# Reading an antibody interface with proteasome assembly chaperone 3

The starting design was an antibody Fv modelled against proteasome assembly chaperone 3 from Nitrososphaerota. Every structure and binding effect described here came from a prediction model, not from measurement.

Target sequence: MSSSDHRTIAVETENRKFDVKILKYENAFFISISEGPSRLGGMIISIGSGPSPSSSEIIPTRQDSLFLKLISQKMASEIRGLCIVSLSVQHELGAGPSKVLIEKITEAIRS

Starting design: VH: QVQLVQSGAEVKKPGASVKVSCKASGYTFTRYDMHWVRQAPGQGLEWMGEINPYYGTTNYNEKFKSRVTMTRDTSTSTVYMELSSLRSEDTAVYYCARAFGFSALALWGQGTTVTVSS VL: DIQMTQSPSSLSASVGDRVTITCRASQGDYLFSAWYQQKPGKAPKLLIYSGWYLQTGVPSRFSGSGSGTDFTFTISSLQPEDIATYYCQQSYSLPYTFGQGTKLEIK

Co-folded model of the target and the binder:
């Protein structure tokens, strides 16, 4: 089950539905999160190195940039490599949906 | 210029209602939550609720839920907060504030003073 | 509701002093936290969010840290213009709540 190199999970919270696609490589994750159409949106890459992972914006966004930074750094640190995260949403996530997405993606990565 | 401009001060009698407006400019109105926070004279900050301008959905602090209504008009980039059945303890400055990140309040209106007196 | 215990409630310090204000949430996580400065007659101003991130335009003498439900706010070298009331906030769960505030005065 956890040996798959790709996973798709659906996350529902606060009457919103998110499609999460996770591609796993030996040294990286590529995670895309979309609400509605399957699109790439704001995009960050992080490199896991010690207690202060580094991040670079591939496609800058003012909205949800904190979410993108935190999840990409967390996953990059777990795999000791790279993590790219893309987010395409109609409205900012806010605290509630951000919390649920972080939890569900973390569960998916670790299982 | 990114800003939130609120309606002017109000003086109300107990039992009346007040509707405060908050007009956003300089950013995409429908992409960020808007919050309402009040502050009674000499007191701390009290969160009243939030509205998602894209969906029109709201979350209210249970303390105010029976008396508060938050709405928006996307054509004017304006949110409204209406508080009914006013009491003297509702005398406060009412702020709108735009959410950022994990619901930190990065952008604040200038505040609207509401005075409830007989 | 999440209770926010902020301490101290008031503080007097000299210019150049290091000032530390703490906030403890009854539950939650410091990633869902923020710190605000409010001067008399003005709206609050966001300084720190999600533990340690500095809001744009905020001087680097302000910093934050946290672990679990403990949030810490520090001014490394107090300046005269830092006279204000400071509030912590949690956004971990609804309703969002603020600490009761810390009134900071320069001696």

Residues are numbered sequentially along each chain, not by an antibody scheme.

The design sat across two patches. Heavy CDR-H1 and CDR-H2 gathered around the target loop carrying Q90, H91 and E92, with heavy Y55 reaching target strand residues R16 and E35. Heavy F102 and several light-chain side chains lay against a helical surface that included target L66, L70, A95 and K99. Each step made one change to the parent sequence, meaning the best design so far.

## 1. Heavy Y32L

By the model's reckoning, heavy Y32L bound more weakly than the parent sequence. This CDR-H1 tyrosine had rested against target E92, and the variant could not be placed reliably. Leucine, shorter and wholly nonpolar, may be a poor neighbour for glutamate.

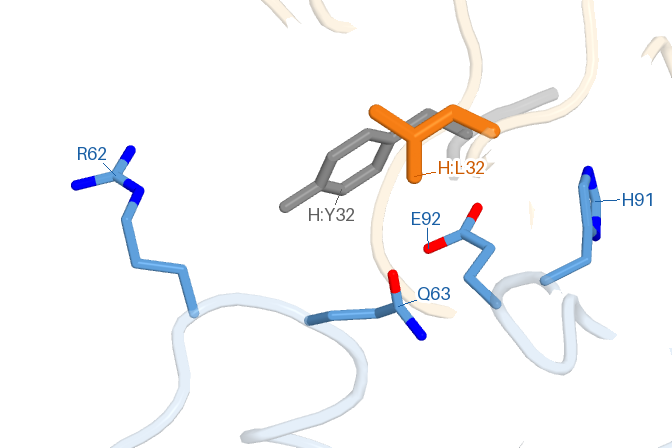
Heavy Y32L near target Q63, H91 and E92, with the old side chain gray, the new one orange and target residues blue. Only one of the repeated predictions is pictured each time, with dashes for its possible hydrogen bonds; the text counts only contacts that most of the models share.

## 2. Light S91F

The predicted verdict on light S91F was sharply reduced binding. The CDR-L3 serine had only grazed target A95. No dependable binding geometry emerged for phenylalanine, whose ring may have needed more room than was available.

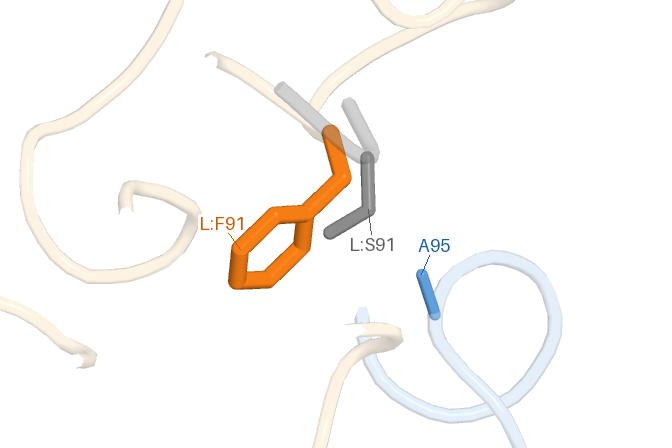
Light S91F beside target A95.

## 3. Heavy R31A

With heavy R31A built in, the target was expected to find the antibody a looser partner. This CDR-H1 arginine had leaned on and hydrogen-bonded to target Q63, while its backbone bonded to that of target E92. The variant's placement was uncertain, but alanine cannot supply that long, polar reach.

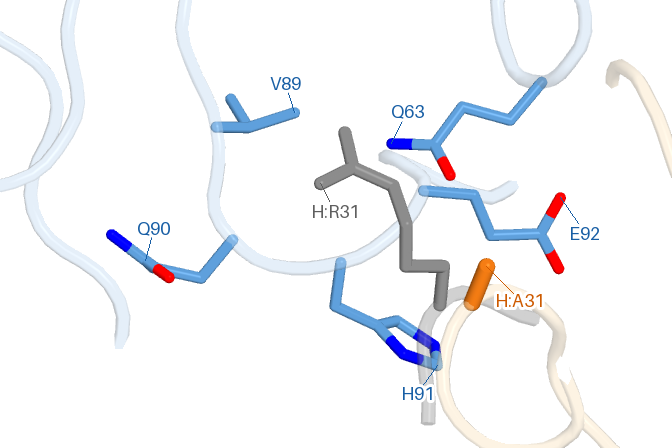
Heavy R31A with target Q63, V89 and E92.

## 4. Heavy A99L

The model judged heavy A99L a much weaker binder. Alanine, at the base of CDR-H3, had just brushed target E92. Crowding by the larger leucine is plausible, though there was no trustworthy structure to confirm it.

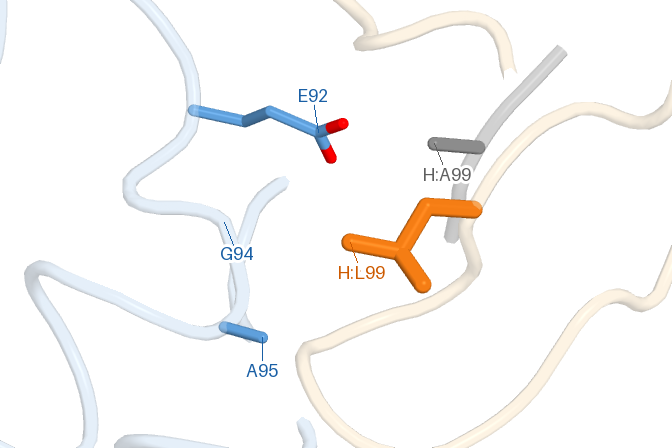
Heavy A99L near target E92, G94 and A95.

## 5. Heavy S103G

For heavy S103G, the computed verdict was greatly improved binding, and the change entered the parent sequence. The CDR-H3 serine had hydrogen-bonded to the backbone of target A95, which glycine hardly touched.

Elsewhere, backbone hydrogen bonds formed from heavy D33 to target H91 and heavy G101 to target E92, replacing those from heavy T30 to target H91 and heavy D33 to target E92. A close approach between those last two acids also disappeared. Glycine may have let the loops settle more comfortably.

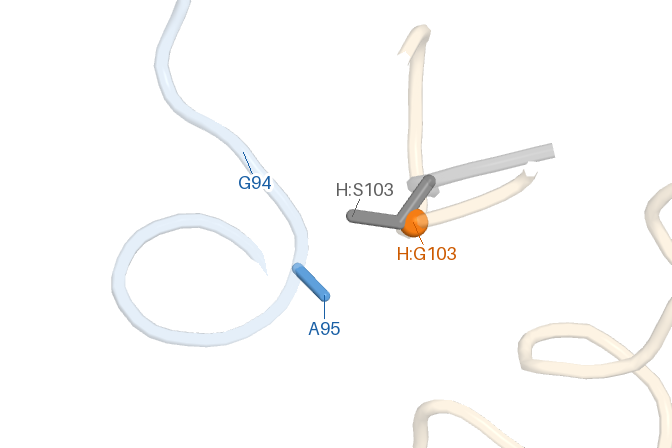
Heavy S103G beside target G94 and A95.

## 6. Heavy Y55R

Introducing heavy Y55R was predicted to give the target a looser partner. The CDR-H2 tyrosine had lain against target R16 and hydrogen-bonded to target E35, whereas arginine merely skimmed target N15. Losing the ring and adding positive charge near a target arginine probably both hurt.

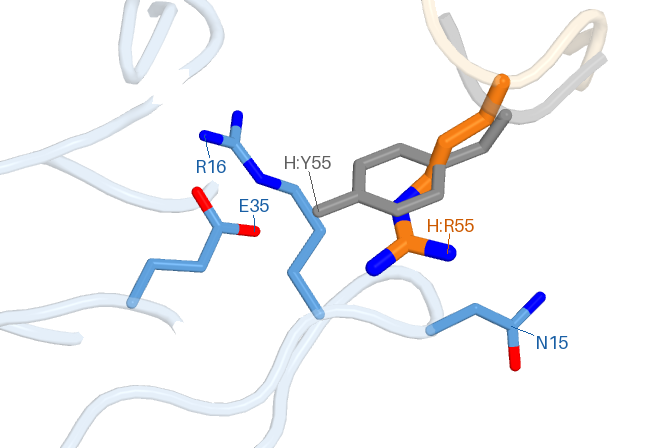
Heavy Y55R with target N15, R16 and E35.

## 7. Light S91D

As modelled, light S91D bound far more weakly than the parent sequence. Serine's faint contact with target A95 gave way to an unresolved arrangement. With both phenylalanine and aspartate faring badly, this position seemed to need something small and uncharged.

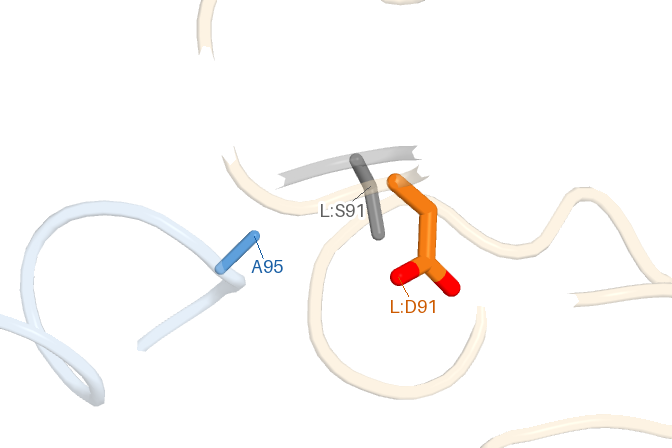
Light S91D laid onto the earlier design's pose, beside target A95.

## 8. Heavy F102L

The prediction for heavy F102L was essentially unchanged binding, and the parent sequence kept phenylalanine. Its CDR-H3 ring had nestled among target L66, F67, L70, S98 and I102, while leucine retained only L66. Both side chains suit a greasy patch, but the contacts do not explain why the loss cost so little.

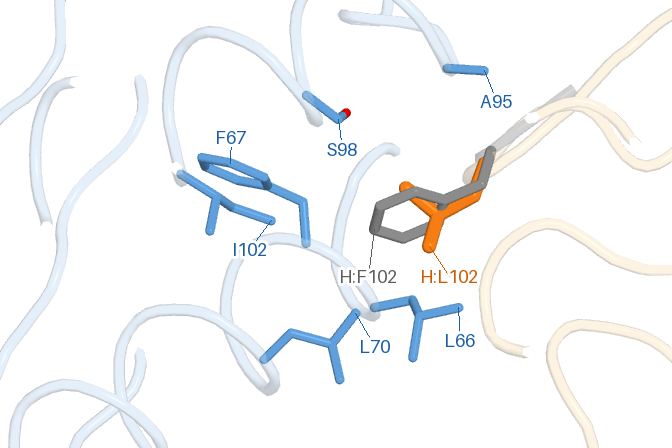
Heavy F102L among target L66, F67, L70, S98 and I102.

## 9. Light S50W

An antibody carrying light S50W was expected to hold the target much more loosely. The CDR-L2 serine had sat at the edge of target L66, and the variant found no convincing fit. Tryptophan was probably too bulky, despite the hydrophobic surface nearby.

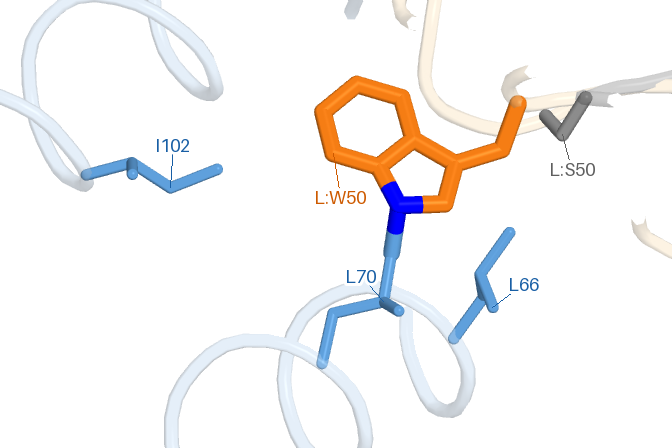
Light S50W near target L66, L70 and I102.

## 10. Heavy G101L

By the model's estimate, heavy G101L was a far weaker binder. This CDR-H3 glycine had made a backbone hydrogen bond to target E92. Leucine yielded no reliable complex, perhaps because a side chain obstructed the close approach or altered the loop's shape.

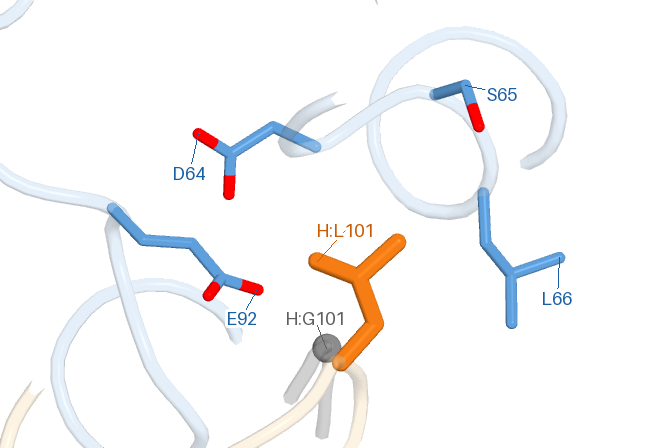
Heavy G101L laid onto the earlier design's pose, near target D64, S65, L66 and E92.

## 11. Heavy R31D

The computed verdict on heavy R31D was greatly reduced binding. Arginine had engaged target Q63 and E92, while aspartate's contacts could not be established. Like alanine, it lacks arginine's reach, and its negative charge may also have repelled target E92.

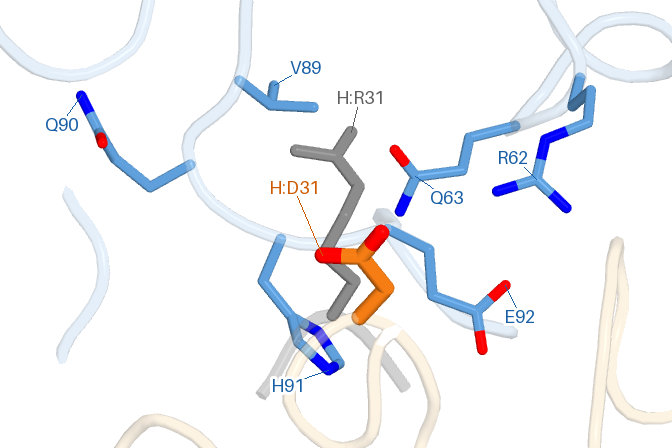
Heavy R31D with target R62, Q63 and E92.

## 12. Heavy N52H

With heavy N52H, the target was predicted to meet a much looser partner. The CDR-H2 asparagine had fitted against target H91. The variant's position remained doubtful, but a histidine ring may be too large for a spot that suited a compact amide.

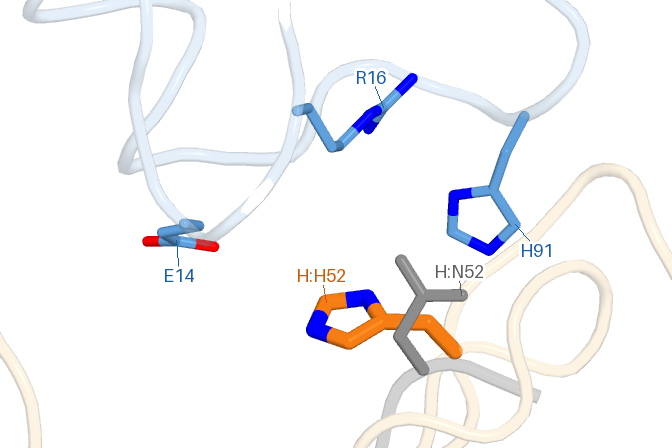
Heavy N52H near target E14, R16 and H91.

## 13. Heavy P53T

The model rated heavy P53T a stronger binder, and it was carried forward. Proline and threonine alike made only glancing contact with target H91, but nearby heavy Y55 gained packing against target E35. The benefit was probably indirect, with CDR-H2 adjusting once proline's constraint was removed.

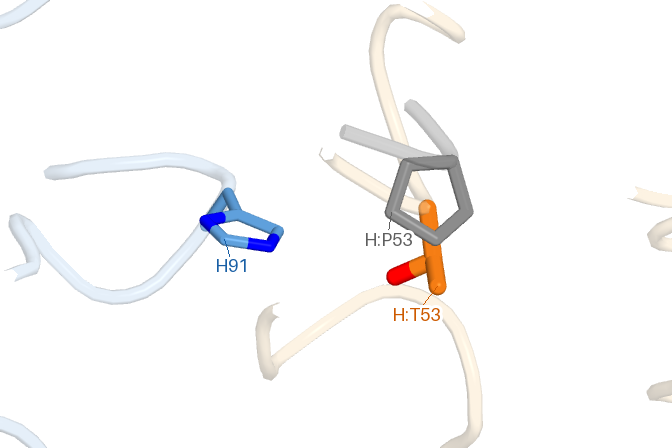
Heavy P53T beside target H91.

## 14. Light W52S

For light W52S, the predicted verdict was roughly unchanged binding, so tryptophan stayed. Neither residue at this CDR-L2 position kept a consistent contact with the target, which probably explains the tolerance.

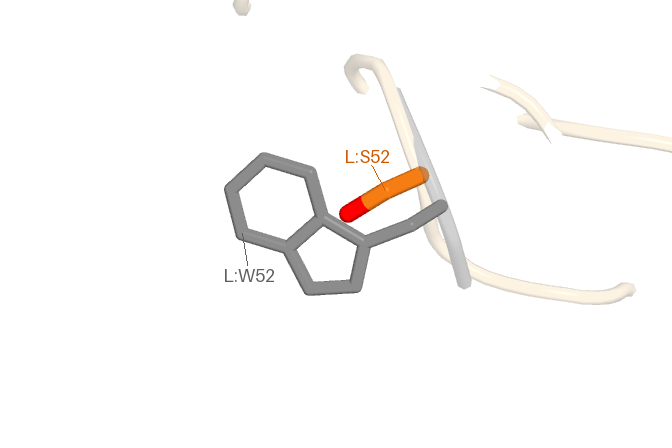
Light W52S, with no target residue close enough to draw.

## 15. Light Y92R

Putting in light Y92R was expected to make the antibody a far looser partner. Both CDR-L3 residues lay against target K99 and made a backbone hydrogen bond to it, but arginine brought positive charge close to that lysine. Repulsion is the likely cause. Heavy Y55 also lost its packing against target E35, and heavy D33 neared the like-charged target E92.

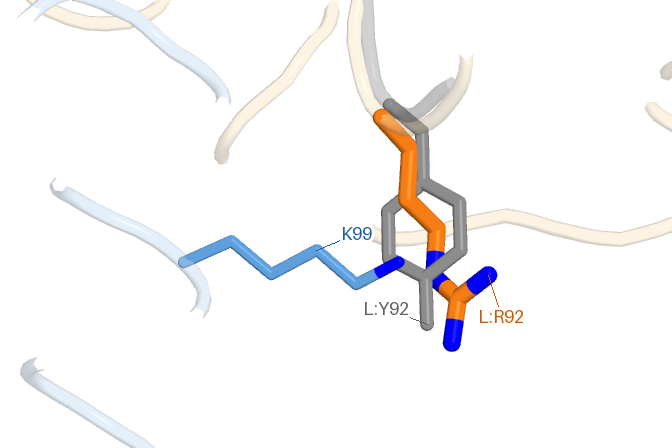
Light Y92R beside target K99.

## 16. Heavy Y32R

By the model's reckoning, heavy Y32R bound about as well as the parent sequence, which was retained. Tyrosine had contacted target Q63 and E92. Arginine lost the former but kept the latter and added a salt bridge to it. Given leucine's result, length and a polar tip seemed to matter more than a ring.

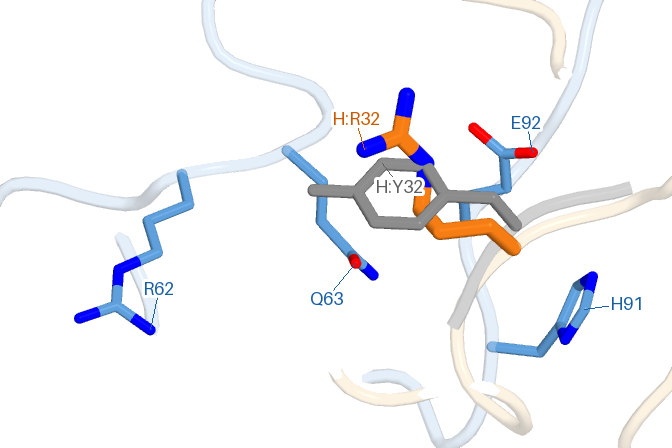
Heavy Y32R near target Q63, H91 and E92.

## 17. Heavy D33E

The modelled verdict on heavy D33E was reduced binding. Glutamate preserved this CDR-H1 residue's packing and backbone hydrogen bond with target H91, but lost aspartate's side-chain hydrogen bond to it. The extra length also brought its charge near target E14, probably adding repulsion.

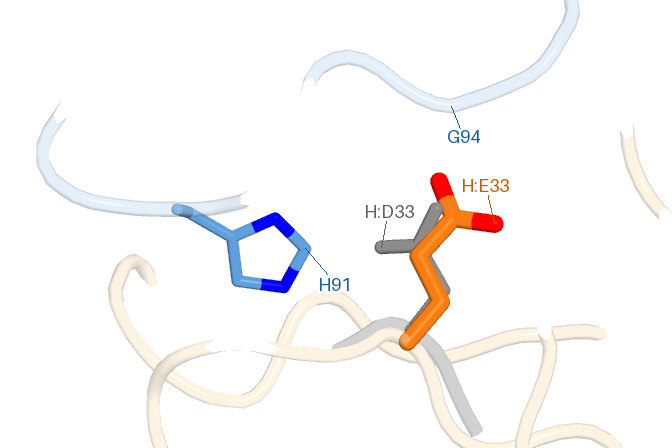
Heavy D33E with target H91 and G94.

## 18. Heavy A99G

With heavy A99G engineered in, the target was predicted to find a tighter partner, and the change was kept. Like alanine, glycine scarcely met target E92. Backbone hydrogen bonds returned from heavy T30 to target H91 and heavy D33 to target E92, although those two acids again sat close. Together with leucine's result, this suggested that less bulk here helps CDR-H1 settle.

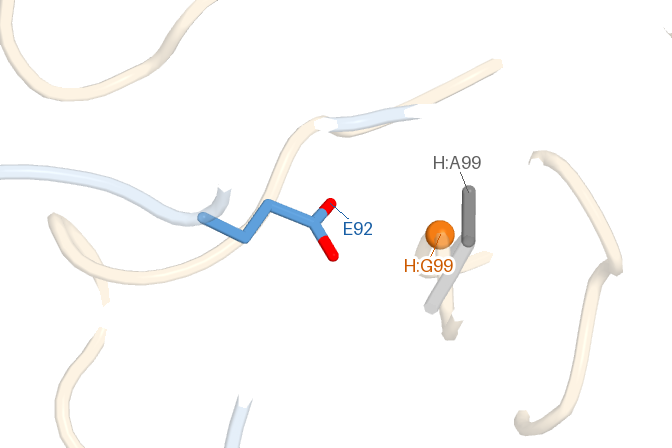
Heavy A99G beside target E92.

## The top-ranked design

The best variant combined heavy S103G + P53T + A99G. It was predicted to bind far better than the start, with a confidently modelled interface.

Final design: VH: QVQLVQSGAEVKKPGASVKVSCKASGYTFTRYDMHWVRQAPGQGLEWMGEINTYYGTTNYNEKFKSRVTMTRDTSTSTVYMELSSLRSEDTAVYYCARGFGFGALALWGQGTTVTVSS VL: DIQMTQSPSSLSASVGDRVTITCRASQGDYLFSAWYQQKPGKAPKLLIYSGWYLQTGVPSRFSGSGSGTDFTFTISSLQPEDIATYYCQQSYSLPYTFGQGTKLEIK

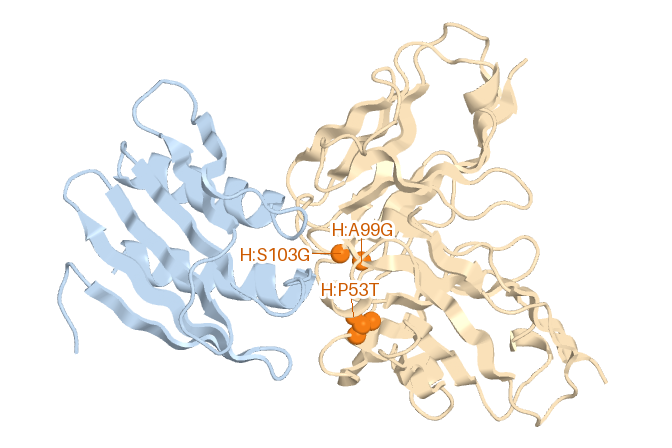
The final complex, with the target pale blue, the binder pale orange and side chains that differ from the start as orange spheres.

## What this target wants

The predictions favor a polar grip on the target loop around H91 and E92. That means a long arginine at heavy 31, tyrosine or arginine at heavy 32, and the compact heavy D33 and N52. Heavy Y55 adds a ring and hydroxyl against target R16 and E35. Heavy Y54 also contacts the loop, though it was never varied.

On the target's helices, they favor a hydrophobic residue at heavy 102, where phenylalanine and leucine ranked alike, and an uncharged tyrosine at light 92 against target K99. Around these contacts, they prefer glycine at heavy 99, 101 and 103, serine at light 50 and 91, and threonine over proline at heavy 53.

The things to avoid, by these predictions, are bulk at those glycine and serine positions, an acid at light 91, and new like charges near target K99, R16, E92 or E14.